The binder covers a surface of the HSP20 family molecular chaperone IbpA from Anaerolineae that is built mostly of β-strands, with hydrophobic side chains set among glutamates and other polar residues.

Target sequence: MDEFEKREQSRGTIKVTAQIVNLKLRYTPHAWHPATDLFETADEYLIKVEIAGLNEEDITVCIEGNSVLVSGERPLVNPDGAFHRLEIPYGEFNTMVDVPNDIDHKNIQAIYKNGFLEIRLPKILPVNIKVK

The binder is a 122-residue nanobody, which starts as: QVQLVESGGGLVQPGGSLRLSCAASGFTISNRLMGWYRQAPGKQRELVARFFNGGALGYADSVKGRFTISGDNAKNTVYLQMNSLKPEDTAVYYCNAPPMYRLGGPNEPGYWGQGTQVTVSS

Backbone model:
């Protein structure tokens, strides 16, 4: 620590560049992953995502086959002051959930309320395939 | 007008490499789930790789360690670097932007490209 930092001061260009690159990699490639539940009833799957502090317009849901991607960004507002503890994740987030069975893409519903996103995914298989 | 245009396919020997490109127009790839799919003759279309916001989200087990998905927001283009190609990688490769649903806002439909042929033969 001490010797390395002293050399950085004497040969700053190379050492500073390496630190800047490492910092960019840590901030740029990281998306945080909100806590996510997958719950199943006879007629539907329910995905519940814990993502407080957003507007509905900040949340995107992409659905591909049986995969559901929830994504967005929770901006960090930099207050005038100093953090003594900084544990809340900010920036870009995503979570992806694979449901076990085919879902009815036409009847998917999503509600964001009280810091939770709930996505209801009606099943196809239990009703249509067994009757046929 | 939304378009996804794939390019970079062709004939290559086993063990060779190809880089596929998917140029998007009519929307931006930023904050949009993008993917590469492939369909071999007589088989169902299968997912190869997913890309979101500067990073890969996942790969099919059959291509892990050999294929790399990446993107260039300035060119509005997604890439698939395919290394160590095998005859079983022979397929038409499709670029896809799955449907996007926004709470309280307009939804966007899914889009498919026309595909590019990749043939790996000895």
């Amino acid at each position: 620590m001490d010797e390395f930092e002293k050399r950085e001061q004497s040969r700053g260009t190379i050492k500073v560049t390496a630190q800047i690159v490492n910092l960019k990699l840590r901030y740029t490639p990281h998306a945080w992953h909100p806590a996510t539940d997958l719950f199943e009833t006879a007629d539907e799957y329910l995905i519940k995502v814990e993502i407080a502090g957003l507007n509905e317009e900040d949340i995107t849901v992409c659905i591909e086959g049986n995969s559901v991607l929830v994504s967005g960004e929770r901006p960090l507002v930099n207050p005038d002051g100093a953090f003594h503890r900084l544990e809340i994740p900010y920036g870009e987030f995503n979570t992806m959930v694979d449901v076990p069975n085919d879902i009815d893409h036409k009847n998917i519903q999503a509600i964001y309320k009280n810091g939770f996103l709930e996505i209801r995914l009606p099943k196809i298989l239990p009703v249509n395939i067994k009757v046929k | 007008q939304v378009q996804l245009v794939e390019s970079g396919g062709g004939l290559v020997q086993p063990g060779g490499s190809l880089r596929l490109s998917c140029a998007a127009s009519g929307f931006t790839i930023s904050n949009r789930l993008m993917g590469w799919y492939r369909q071999a003759p007589g088989k169902q279309r299968e997912l190869v790789a997913r890309f979101f916001n500067g990073g890969a989200l996942g790969y099919a087990d059959s291509v892990k360690g050999r294929f790399t998905i990446s993107g260039d927001n300035a060119k509005n283009t997604v890439y698939l670097q395919m290394n160590s190609l095998k005859p079983e990688d022979t397929a038409v490769y499709y670029c896809n932007a799955p449907p996007m649903y926004r709470l309280g806002g307009p939804n966007e439909p899914g889009y498919w490209g026309q595909g590019t042929q990749v043939t790996v033969s000895s």

Numbering runs sequentially along each chain and follows no antibody scheme. All structures and outcomes here are computed predictions, and real binding may differ.

## Round 1

The binder takes F to L at position 52 in CDR2, and P to A at 98 and P to F at 99 in CDR3. The starting design cannot be placed reliably on the target, so its contacts are unknown. Predicted affinity increases greatly, and all three mutations are kept. L52 rests on target L69, A98 grazes C62 to E64, and F99 packs against I63 and forms a backbone hydrogen bond with it. Proline lacks a backbone NH, so removing it plausibly lets CDR3 pair with the target strand.

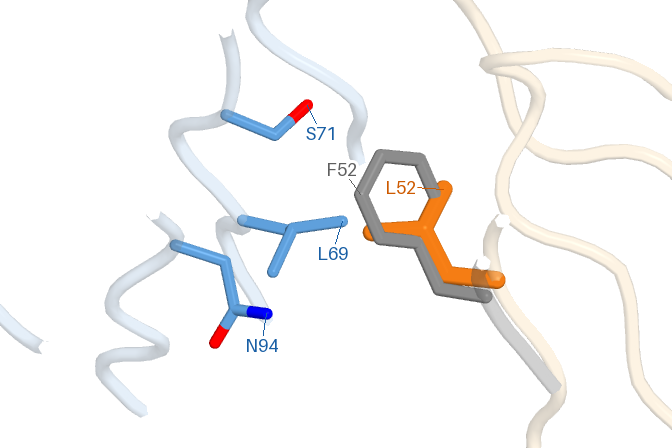
F to L at 52 near target L69, S71 and N94, with the old side chain gray, the new one orange and the target blue. Each close-up shows one of several predicted models, with close polar atoms joined by dashes; a bond that most other predictions lack is treated as absent in the text.

## Round 2

In CDR3, P to G at position 106 and N to S at 107 replace residues with no lasting target contact. The variant ranks better and is carried forward. Neither new residue engages the target, but binder L103 gains a backbone hydrogen bond with target I59, while binder Y101 loses its hydrogen bond and packing with A110. A more flexible loop may settle differently along the strand.

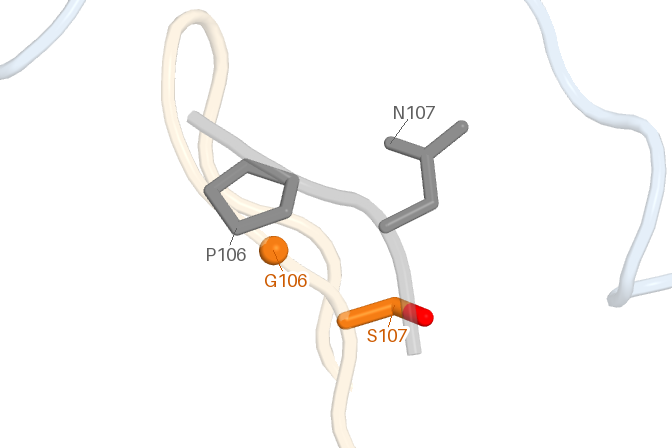
P to G at 106 and N to S at 107, with no target residue close enough to draw.

## Round 3

The mutations are L to F at position 33 in CDR1 and R to I at 102 in CDR3. L33 lies against target C62, L69 and M96, while R102 brushes I59 and T60. The modelled interaction gets much weaker. F33 keeps the same partners and I102 meets target E57, but the binder shifts, losing the hydrogen bond from its N96 to E64 and the packing of its L103 against I59. The larger ring may be what displaces it.

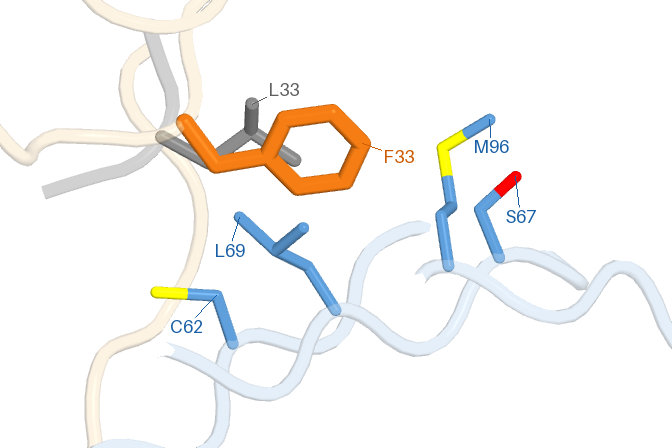
L to F at 33, with target C62, S67, L69 and M96.

## Round 4

L to V at position 33 shortens the side chain touching target C62, L69 and M96, and N to Y at 53 enlarges a CDR2 residue touching E92. This pair comes out far behind in the prediction. No reliable binding arrangement emerges, so contacts cannot show which mutation is responsible.

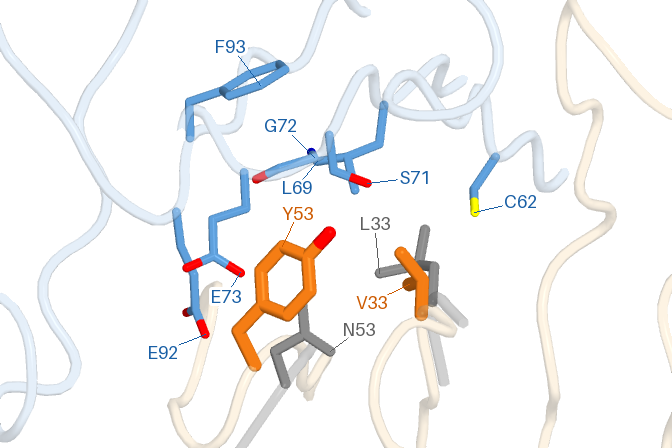
L to V at 33 and N to Y at 53, with target residues including C62, L69 and E92.

## Round 5

A to P at position 98 and F to P at 99 restore the original prolines. A98 lightly touches target C62 to E64, and F99 holds I63 through backbone and side chain. Predicted affinity decreases sharply. The backbone bond to I63 disappears and the binder moves, with its Y37, R50 and P98 meeting target E64 in place of N96. Since L52 is still present, the 98 and 99 pair matters in its own right, probably through strand pairing.

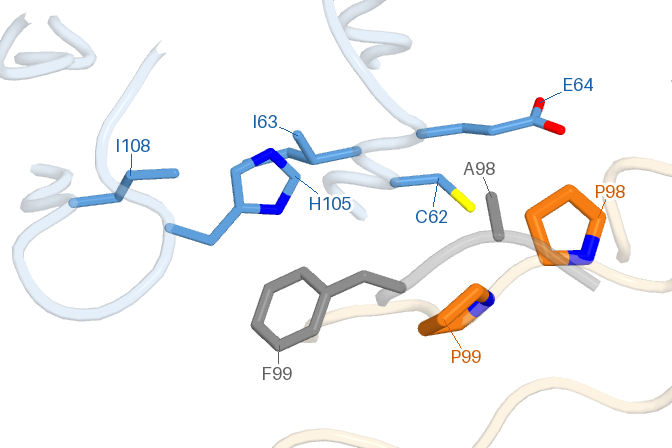
A to P at 98 and F to P at 99, with target C62, I63, E64, H105 and I108.

## Round 6

G to N at position 58 in CDR2 accompanies P to D at 109 in CDR3. Neither old residue touches the target consistently. Predicted affinity is higher, making this the best design so far. N58 makes no steady contact, D109 just reaches target K106, and binder L33 loses touch with M96. Attraction to the lysine or a freer loop could help, but these contacts explain little.

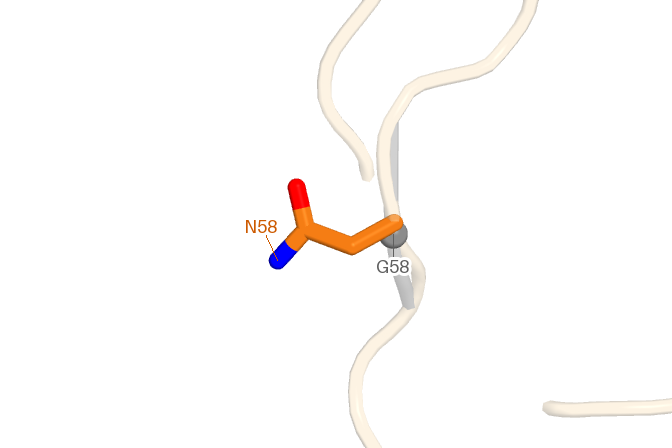
G to N at 58, with no target residue near enough to show.

## Round 7

This round makes N to D at position 96 and D to T at 109. At the base of CDR3, N96 packs against and hydrogen bonds to target E64, while D109 skims K106. The variant ranks far worse. D96 puts a negative charge beside E64, T109 has no stable partner, and framework residue W112 loses its contact with E64. Repulsion between the carboxylates is the likeliest cause.

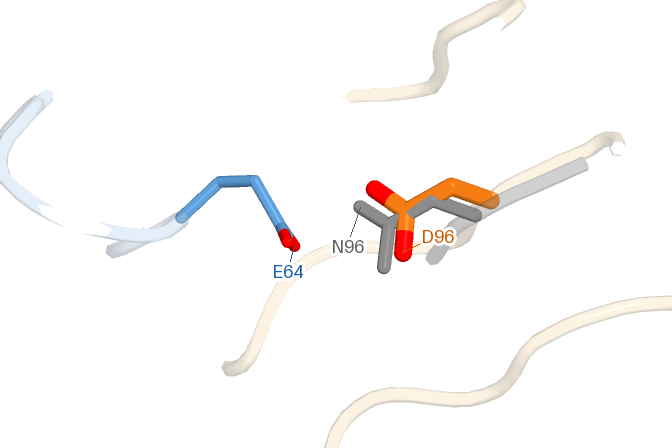
N to D at 96, beside target E64.

## Round 8

A to R at position 98 comes with F to Y at 99. A98 sits lightly over target C62 to E64, and F99 now touches both I63 and H105. Predicted affinity is much lower, and the binder can no longer be placed with confidence. Arginine may be too bulky so near the strand, though the tyrosine could also contribute.

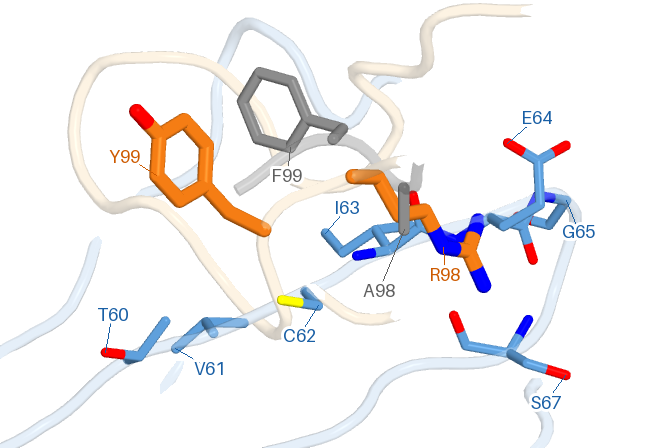
A to R at 98 and F to Y at 99, laid onto the earlier design's pose beside target T60 to G65 and S67.

## Round 9

CDR3 receives A to G at position 98, F to I at 99 and D to N at 109. Of the old residues, F99 packs against target I63 and H105, while the others graze C62 to E64 and K106. The design falls far behind in the prediction. I99 keeps the backbone bond but loses both packing contacts, N109 leaves K106, and binder W112 leaves E64. Isoleucine may fill the ring's space poorly, and glycine may loosen the strand.

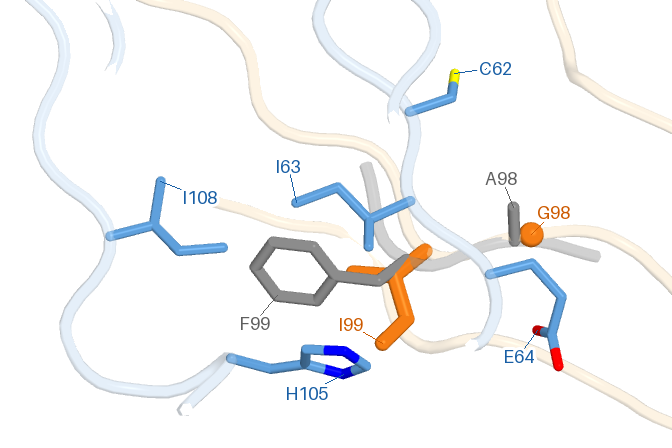
A to G at 98 and F to I at 99, with target C62, I63, E64, H105 and I108.

## Round 10

F to L at position 99, the partner of target I63 and H105, is paired with L to K at 103. L103 nestles among target E56, I59, A110 and L117 and bonds to the I59 backbone. The modelled interaction becomes far weaker. L99 holds I63 but not H105. K103 forms a salt bridge with E56 yet gives up the other partners, and binder Y101 stops packing against V61. The charge pair apparently cannot repay the lost packing.

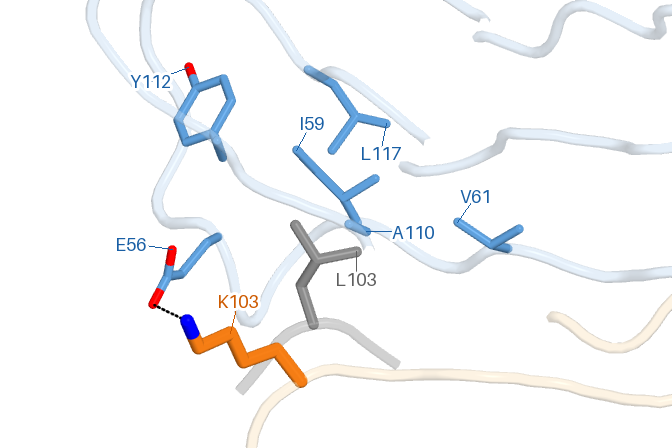
L to K at 103, with target E56, I59, V61, A110, Y112 and L117.

## Round 11

The mutations are N to S at position 31 in CDR1, F to D at 99 and D to G at 109. N31 brushes target T60 and C62, F99 covers I63 and H105, and D109 grazes K106. A large decrease in predicted affinity follows. S31 and G109 make no lasting contact. D99 retains the backbone bond and hydrogen bonds to H105, but no longer packs against I63. A small charged group probably suits this hydrophobic spot poorly.

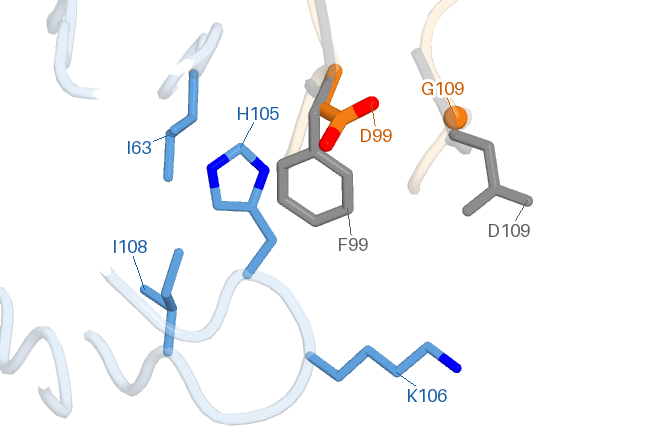
F to D at 99 and D to G at 109, with target I63, H105, K106 and I108.

## Round 12

Y to F at position 101 joins L to E at 103. Y101 pairs with the backbone of target V61 and lies against V61 and I108, while L103 contacts E56, I59, A110 and L117. This variant ranks much worse. F101 preserves the tyrosine's contacts and adds A110, whereas E103 loses I59 and L117 and sits near the like charge of E56. That points to the glutamate, although neither mutation is tested alone.

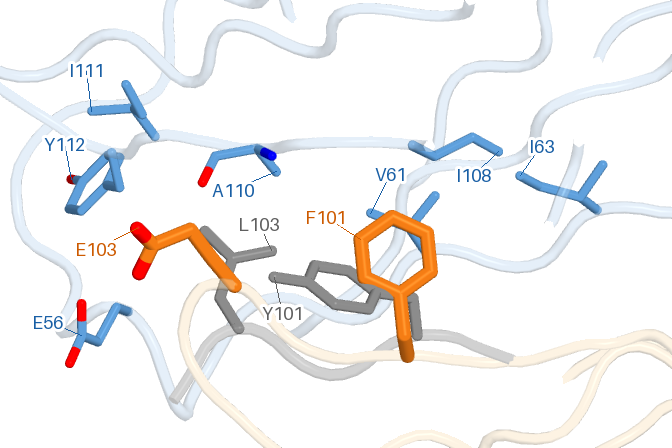
Y to F at 101 and L to E at 103, with target residues including E56, V61, I108 and A110.

## Round 13

Y to E at position 101 replaces the ring lying on target V61 and I108, and D to W at 109 replaces the light contact with K106. Predicted affinity is far lower. E101 keeps only the backbone bond, and W109 finds no steady partner. Binder F99 also loses H105, and L103 loses L117, suggesting that the ring at 101 helps seat its neighbours.

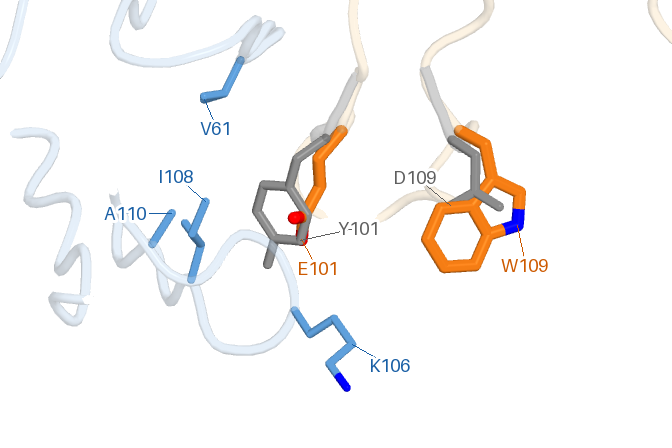
Y to E at 101 and D to W at 109, with target V61, K106, I108 and A110.

## Round 14

L to V at position 52 trims the residue on target L69, and F to Y at 99 adds a hydroxyl to the ring on I63 and H105. The pair comes out behind in the prediction. Both new residues keep the same partners, and binder L33 regains M96, so the contacts do not explain the loss. Valine may fit less snugly, or the hydroxyl may be costly to bury.

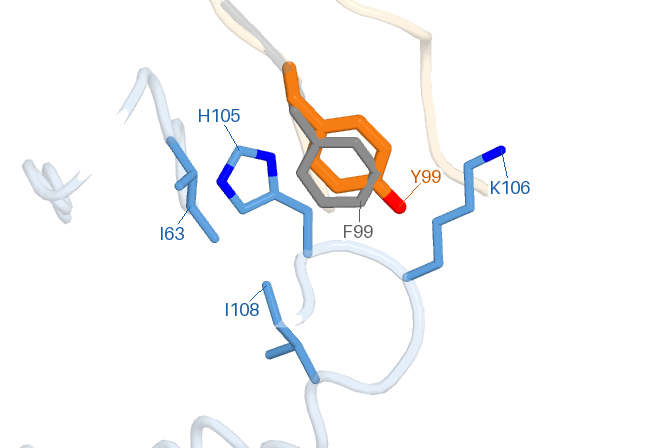
F to Y at 99, with target I63, H105, K106 and I108.

## Round 15

N to G at position 31, F to P at 99 and Y to M at 101 are made together. N31 skims target T60 and C62, F99 touches I63 and H105, and Y101 touches V61 and I108. The modelled interaction weakens greatly. P99 loses the backbone bond to I63, M101 holds V61 but not I108, and binder N96 and W112 both release E64. Disrupted strand pairing and the loss of two rings are likely reasons.

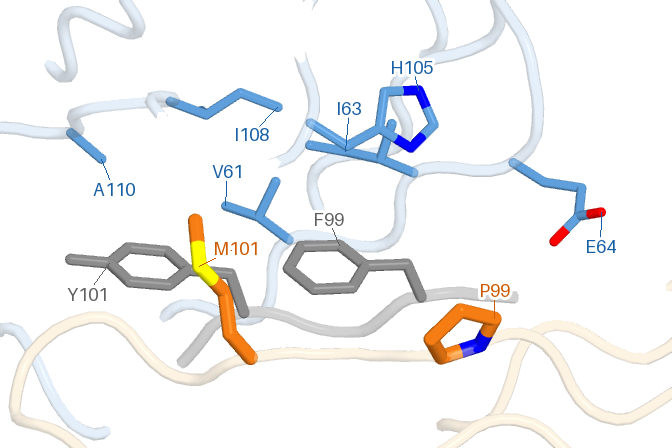
F to P at 99 and Y to M at 101, with target V61, I63, E64, H105, I108 and A110.

## The design and its interface

The overall best is the design from round 6, which ranks far better than the start. It carries L52, A98 and F99 from round 1, G106 and S107 from round 2, and N58 and D109 from round 6.

Final sequence: QVQLVESGGGLVQPGGSLRLSCAASGFTISNRLMGWYRQAPGKQRELVARFLNGGALNYADSVKGRFTISGDNAKNTVYLQMNSLKPEDTAVYYCNAAFMYRLGGGSEDGYWGQGTQVTVSS

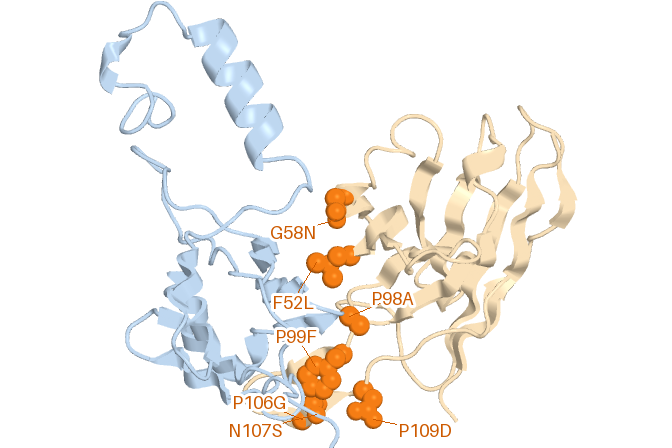
The final complex, with the target pale blue, the binder pale orange and side chains that differ from the start as orange spheres.

The predictions favor a CDR3 that runs along the target strand, with binder positions 99, 101 and 103 forming backbone hydrogen bonds to I63, V61 and I59. Because mutations come in groups, individual preferences are inferred. They point to phenylalanine at 99 against target I63 and H105, an aromatic ring at 101 against V61 and I108, and leucine at 103 among I59, A110 and L117.

Around this core, the favored binder has a neutral hydrogen-bonding asparagine at 96, which meets target E64 alongside W112, and a small alanine at 98. Binder leucines 33, 52 and 57 cover target L69, while R50 hydrogen bonds to S67, N53 touches E92, and M100 lies on T60 and C62. Both gains after round 1 include removing a proline further along CDR3, so residues with little direct contact may matter too.

The predictions disfavor proline in the pairing segment, charged residues at 99, 101 or 103, and acidic side chains beside target E56 or E64. They also suggest caution with a bulky residue at 98 or a change of size at 33.